Scientist: The target is a fungal BolA-like protein: MFRTALRPPGRRWLSVAMDSYEQKIFDKLQAQFEPTKLEVKDVSGGCGSMFAILVESNKFKGIPMIKQHRLVNEVLKDDIAQWHGIQLRTKAA

The starting antibody Fv, with each chain numbered sequentially, is: VH: QVQLVQSGAEVKKPGASVKVSCKASGYTSTFHFIHWVRQAPGQGLEWMGRIFENGDVTKYAPRLQDRVTMTRDTSTSTVYMELSSLRSEDTAVYYCARDDPSEGGFLVYWGQGTTVTVSS VL: DVVMTQSPLSLPVTLGQPASISCKSSQSLVGRDGKNALNWFQQRPGQSPRRLIYEASNRDSGVPDRFSGSGSGTDFTLKISRVEAEDVGVYYCMQTYQILLTFGQGTRLEIK

Predicted structure:
């Protein structure tokens, strides 16, 4: 099903698709939260990474937004240390 | 609105330590970095380091990394800056300041400052 | 470390006249997003710093439109079109290109 090598080069926006590090962050969150919606984007505001992240998951049901953020931040703790910043949005599915 | 309220003024002797608190209020949605910036009398601003509001994620200025420790109590929305082995040169006003990426990024909200005087 | 150099360090100005403050960085502050990681702060006597300008040219909410920022790369300018008495204080540029933040030395604006 995934035939990315066959995709037309007119998608130079491949550099706009997730890079390998964005994919690592995505895979971490996918495995931990099994989200119904997940977006991970490095929106850089300097030489370090600034990440915009959206996680929508059934695992957030009944959990206050502050605690939803704590769960995500704990998974990403070592990554956040190396980032310029993070914009995190969470939602119960 | 986000407000940062710092602990009161301190007078210390050389060799002591000081721990300054910064409590955030009015915040409802996300966690960001809290920075500490100090200003000696008549001098400019010196960045000391930062701590993430929801995790043990810190970065310190190299000149201070051996003497500064930043910690947090997420349940009270409070961060702390501790500076050890105080010297007269550490006499300054110590500010906390908070990032907000939705408001243009860095050092958007500032505490009122805490005067620390180190006198022999 | 990125070194930020301001000029002048002391700026006496007649009320109602323009003021201009220069800030130069030891390296380019243009991020991967094309934005300049440069901020301007005002510190009135006895007060905490207040951010005026972010990303070199964006004015914060509540900042009078007589304040403007410009420049790119390594050379930046803060302008006040008509200085008012309340503008007395020290102005700082600051880079956020690196996680290790650094400030300029400050420019003391006074009414002469």
């Amino acid at each position: 099903m995934f035939r990315t090598a066959l995709r037309p080069p007119g998608r130079r926006w491949l550099s706009v698709a997730m890079d390998s590090y964005e994919q690592k962050i995505f895979d971490k969150l996918q495995a931990q939260f099994e989200p119904t919606k997940l977006e991970v984007k490095d929106v850089s505001g300097g030489c370090g990474s600034m990440f915009a992240i959206l996680v929508e998951s059934n695992k957030f049901k009944g959990i206050p937004m502050i605690k939803q953020h704590r769960l995500v931040n704990e998974v990403l703790k070592d990554d956040i240390a190396q980032w310029h910043g993070i914009q995190l949005r969470t939602k119960a599915a | 609105q986000v407000q940062l309220v710092q602990s009161g003024a301190e007078v210390k002797k050389p060799g002591a330590s000081v721990k300054v608190s910064c409590k955030a209020s009015g915040y409802t949605s996300t966690f960001h970095f809290i920075h500490w910036v100090r200003q000696a009398p008549g001098q400019g601003l010196e960045w000391m380091g930062r701590i993430f509001e929801n995790g043990d994620v810190t970065k310190y200025a190299p000149r201070l990394q051996d003497r500064v420790t930043m910690t947090r109590d997420t349940s009270t929305s409070t961060v702390y800056m501790e500076l050890s082995s105080l010297r007269s040169e550490d006499t300054a006003v110590y500010y906390c300041a908070r990032d907000d990426p939705s408001e243009g990024g860095f050092l958007v909200y500032w505490g009122q400052g805490t005067t620390v005087t180190v006198s022999s | 470390d990125v070194v930020m150099t301001q000029s002048p360090l002391s700026l006496p100005v007649t009320l109602g006249q323009p003021a201009s403050i220069s800030c130069k960085s030891s390296q380019s502050l243009v991020g991967r997003d094309g934005k300049n990681a440069l901020n301007w702060f005002q510190q009135r006597p006895g007060q905490s710093p207040r951010r005026l300008i972010y990303e070199a040219s964006n004015r914060d909410s509540g900042v009078p439109d007589r304040f403007s920022g410009s420049g790119s790369g390594t050379d930046f300018t803060l302008k006040i079109s008509r200085v008012e008495a309340e503008d007395v204080g020290v102005y700082y540029c600051m880079q956020t290109y690196q996680i290790l933040l650094t400030f300029g030395q400050g420019t003391r604006l006074e009414i002469k």

Colleague: All structures and binding outcomes here are computed predictions, not measurements.

Scientist: What does light K35R do?

Colleague: It is expected to make little difference, so the start remains the running best. In CDR-L1, lysine has no stable contact and arginine only grazes target R7. Elsewhere, some contacts form and others disappear.

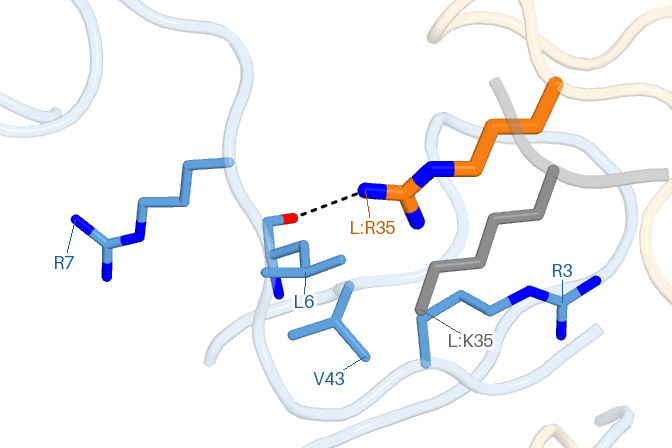
Light K35R near target R7, with the old side chain gray, the new one orange and target residues blue. Dashes in these pictures mark polar contacts in a single prediction; some don't hold up in repeat predictions, and the text doesn't count them.

Scientist: And heavy R50M+P101Y?

Colleague: That pair is expected to hurt. Heavy R50 in CDR-H2 hydrogen-bonds to the backbone of target W83 and H84, while heavy P101 in CDR-H3 rests against target Q87. Methionine cannot donate those bonds, but this design has no reliable placement, and either swap could be responsible.

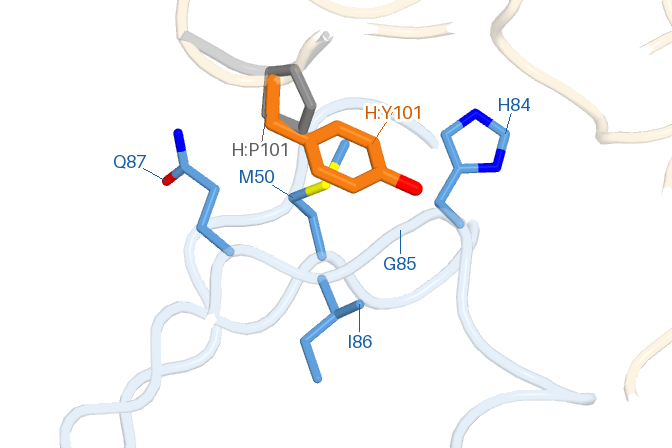
Heavy P101Y overlaid on the earlier pose, near target M50 and Q87.

Scientist: How about heavy V57W + light G31Q?

Colleague: The prediction is that it hurts. Heavy V57 in CDR-H2 meets target A81, and light G31 in CDR-L1 brushes target G46. Both swaps add bulk, so crowding is plausible, though the new contacts are uncertain.

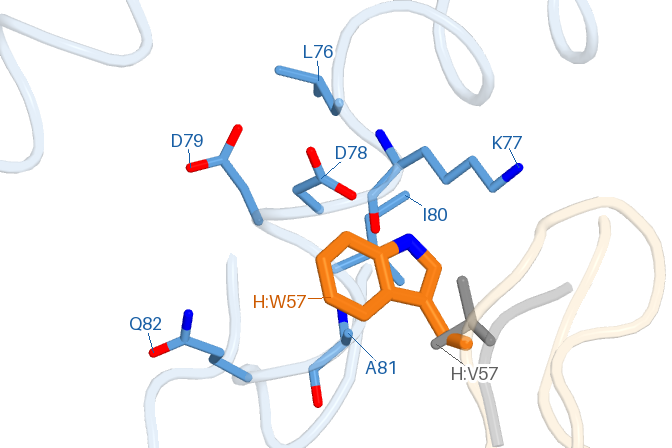
Heavy V57W overlaid on the earlier pose, near target K77, I80 and A81.

Scientist: What about heavy V57I + light A37S?

Colleague: This design is expected to help and becomes the running best. Where valine meets only target A81, isoleucine also reaches K77 and I80. Light 37 in CDR-L1 skims target G45 before and after, while light D33 loses its contact with target S44. A slightly larger aliphatic group probably fits this helical surface better, although neither swap is tested alone.

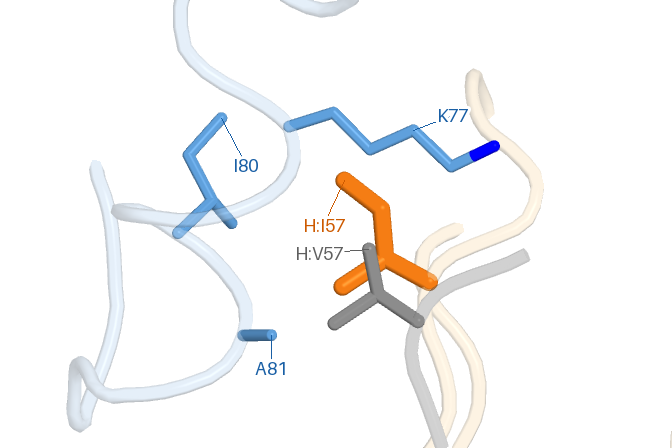
Heavy V57I beside target K77, I80 and A81.

Scientist: From there, what does heavy P101F do?

Colleague: It is expected to hurt. Proline lies against target M50 and Q87, whereas the phenylalanine design cannot be placed with confidence. Proline's compact ring may suit these strands or hold CDR-H3 in shape.

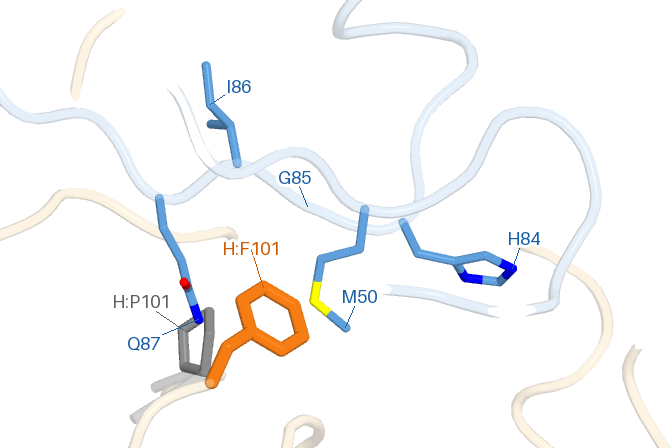
Heavy P101F near target M50 and Q87.

Scientist: And heavy F33D?

Colleague: Expect that to hurt badly. Heavy F33 in CDR-H1 covers target I80 and G85. Aspartate's position is unclear, but it probably gives up hydrophobic contact and brings a charge to a nonpolar patch.

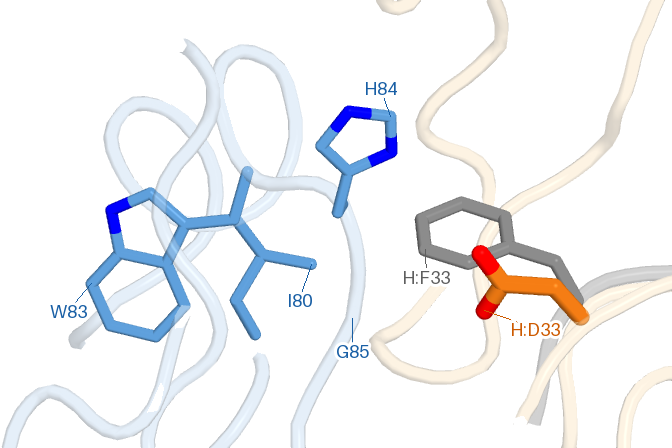
Heavy F33D overlaid on the earlier pose, near target I80 and G85.

Scientist: What happens with heavy F31S + light I99F?

Colleague: Together they are expected to hurt greatly. Heavy F31 in CDR-H1 leans on target I66 and H69, and light I99 in CDR-L3 fits against target Q82, W83 and H84. One side chain shrinks and the other grows, but without a dependable structure I cannot say which matters.

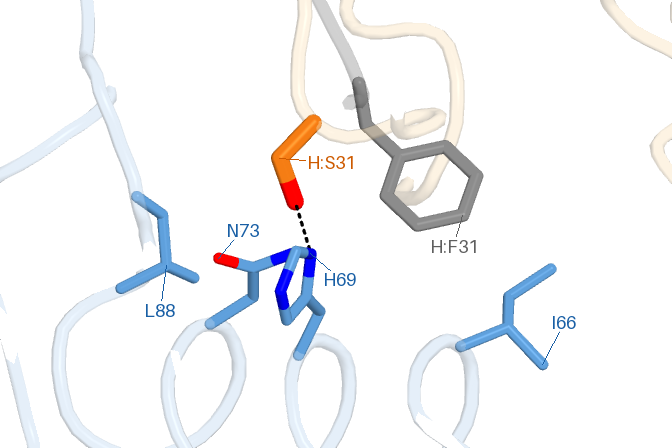
Heavy F31S near target I66, H69 and N73.

Scientist: How does heavy D99Y + light Y97F fare?

Colleague: It is predicted to hurt a great deal. Heavy D99 in CDR-H3 just reaches target H84. Light Y97 in CDR-L3 lies over target G46 and C47 and hydrogen-bonds through its backbone to H84. The swaps trade a charge for a large ring and remove a hydroxyl, but the resulting arrangement is too uncertain to explain the loss.

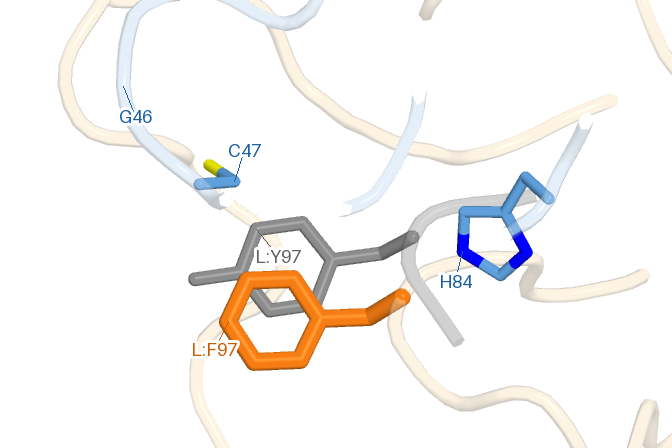
Light Y97F near target G46, C47 and H84.

Scientist: And heavy F31N + light T96S?

Colleague: These are expected to help, and both join the running best. Heavy 31 exchanges ring contacts with target I66 and H69 for a hydrogen bond to N73. Light 96 in CDR-L3 keeps its backbone bond to target H84, although light I99 loses touch with that histidine. Pairing two asparagine amides may explain the gain, but the serine could contribute too.

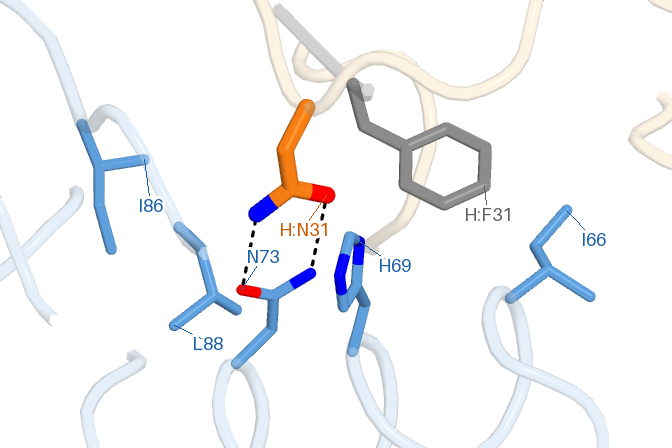
Heavy F31N beside target I66, H69 and N73.

Scientist: What about heavy F33E+P101G?

Colleague: That design is expected to hurt severely. Heavy F33 contacts target I80, and heavy P101 contacts target M50; their replacements cannot be reliably located. An acid again seems ill suited to the nonpolar patch, and glycine may loosen CDR-H3.

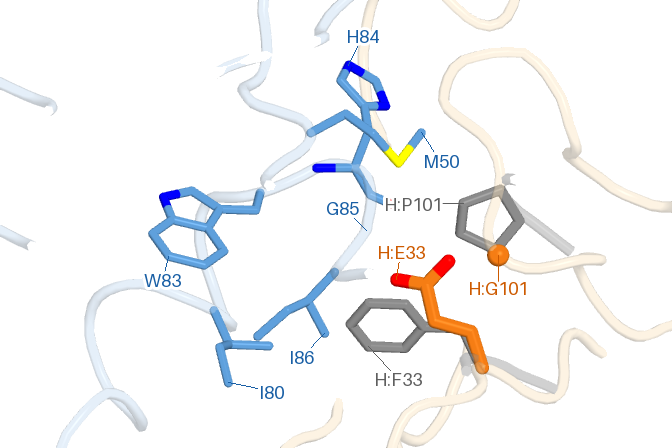
Heavy F33E+P101G overlaid on the earlier pose, near target M50 and I80.

Scientist: What does heavy T30N do?

Colleague: It is expected to help, so it is carried forward. In the running best, this CDR-H1 threonine has no lasting contact. Asparagine lightly touches target I66, and neighboring heavy N31 now settles against target H69. The benefit may come from how the loop sits along that helix.

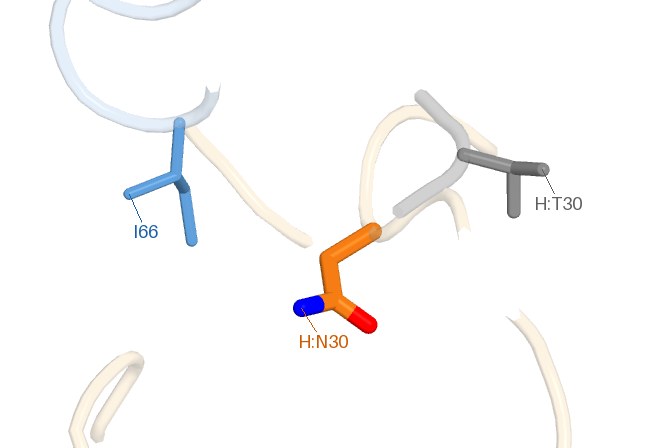
Heavy T30N beside target I66.

Scientist: And heavy R50K + light Y97F?

Colleague: Expect these to hurt substantially. Arginine hydrogen-bonds to the backbone of target A81 and W83, while lysine keeps only W83. Phenylalanine retains target C47 and the backbone bond to H84 but loses G46. Light Q98 also loses target C47, while light I99 regains target H84. Arginine's branched tip probably bridges backbone carbonyls better, though either swap could drive the loss.

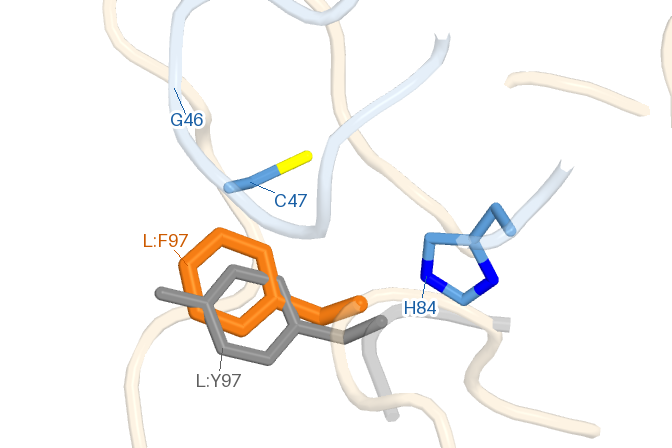
Light Y97F beside target G46, C47 and H84.

Scientist: How does heavy P101F fare on this running best?

Colleague: Again it is expected to hurt. Phenylalanine keeps target M50 but trades Q87 for G85, while heavy F33 loses target I80 and G85, and light Q98 loses target C47. The larger ring seems to disturb the surrounding fit.

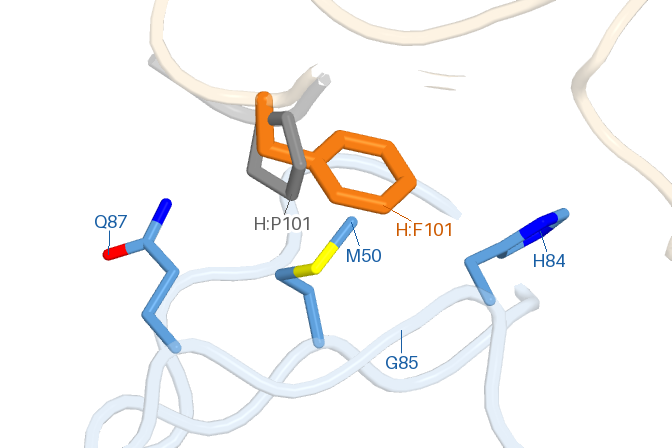
Heavy P101F beside target M50, G85 and Q87.

Scientist: What about heavy D56A + light Y97N?

Colleague: The pair is predicted to hurt sharply. Heavy D56 in CDR-H2 has only a glancing contact with target K77, while light Y97 covers target G46 and C47. No trustworthy placement emerges, so a lost charge attraction and lost aromatic surface both remain possible causes.

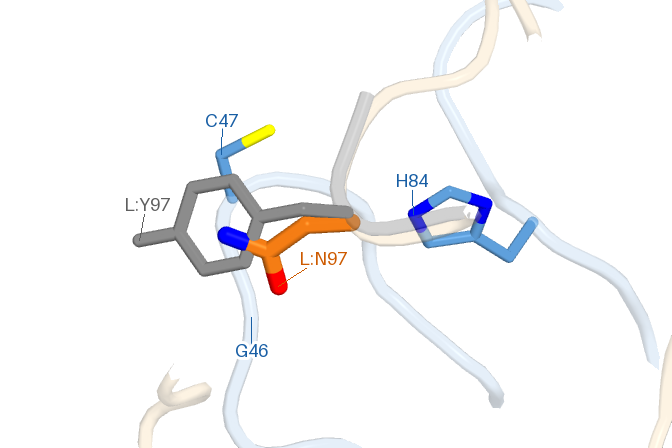
Light Y97N overlaid on the earlier pose, near target G46, C47 and H84.

Scientist: And heavy G55V?

Colleague: That swap is expected to help and enters the running best. Glycine in CDR-H2 makes no consistent contact, whereas valine nestles against target N73 and E74, probably filling unused space along the helix. Heavy N31 gains a hydrogen bond to target H69. Heavy N54 now bonds to target N73 through its side chain instead of its backbone, and gives up a bond to the backbone of target I66.

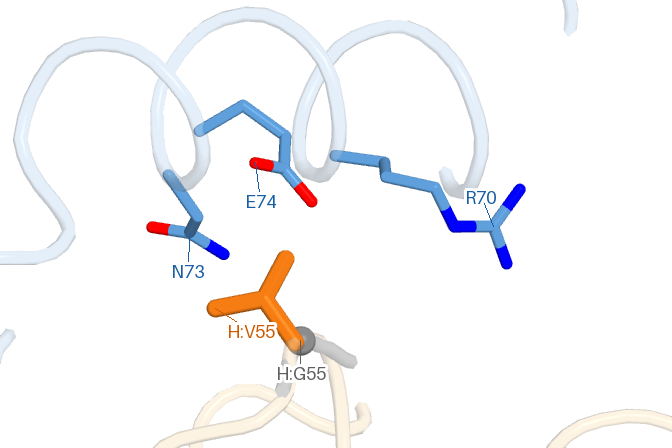
Heavy G55V beside target R70, N73 and E74.

Scientist: Which design is best overall?

Colleague: The one carrying heavy T30N+F31N+G55V+V57I and light A37S+T96S. Its interface is confidently modelled, and its predicted binding is far better than the start's. Its sequence is: VH: QVQLVQSGAEVKKPGASVKVSCKASGYTSNNHFIHWVRQAPGQGLEWMGRIFENVDITKYAPRLQDRVTMTRDTSTSTVYMELSSLRSEDTAVYYCARDDPSEGGFLVYWGQGTTVTVSS VL: DVVMTQSPLSLPVTLGQPASISCKSSQSLVGRDGKNSLNWFQQRPGQSPRRLIYEASNRDSGVPDRFSGSGSGTDFTLKISRVEAEDVGVYYCMQSYQILLTFGQGTRLEIK

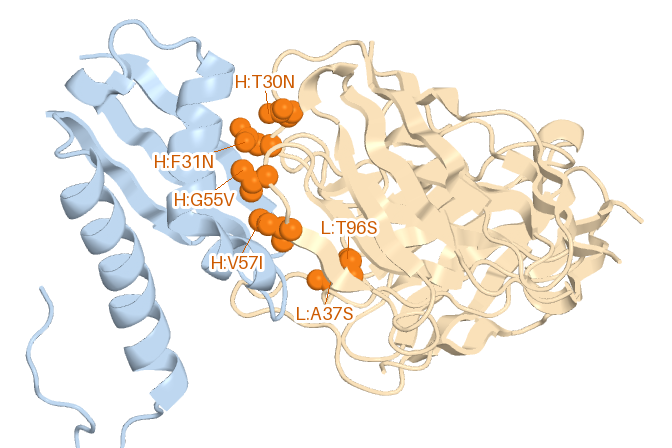
The whole final complex, with the target pale blue, the binder pale orange and side chains that differ from the start as orange spheres.

Scientist: So what does this target want from a binder?

Colleague: Along the target's helices, the predictions favor amides and hydrophobic groups. Asparagines at heavy 31 and 54 hydrogen-bond to target N73, and another at heavy 30 meets target I66. Medium-sized aliphatic side chains suit heavy 55 and 57, while heavy F33 and F52 set aromatic rings against target I80.

They also favor keeping heavy R50 for the backbone of target A81 and W83, compact heavy P101 against target M50 and Q87, and light Y97 over target G46 and C47. Light R32 adds a salt bridge to target D42, and light S37 bonds to the backbone of target G45. Some of these preferences rest only on paired swaps, and those for heavy F52, heavy N54 and light R32 on contacts alone.

The clearest things to avoid are an acid at heavy 33 and a bulky aromatic at heavy 101. Less certainly, the predictions disfavor tryptophan at heavy 57 and replacing heavy R50 or light Y97, even with close chemical relatives.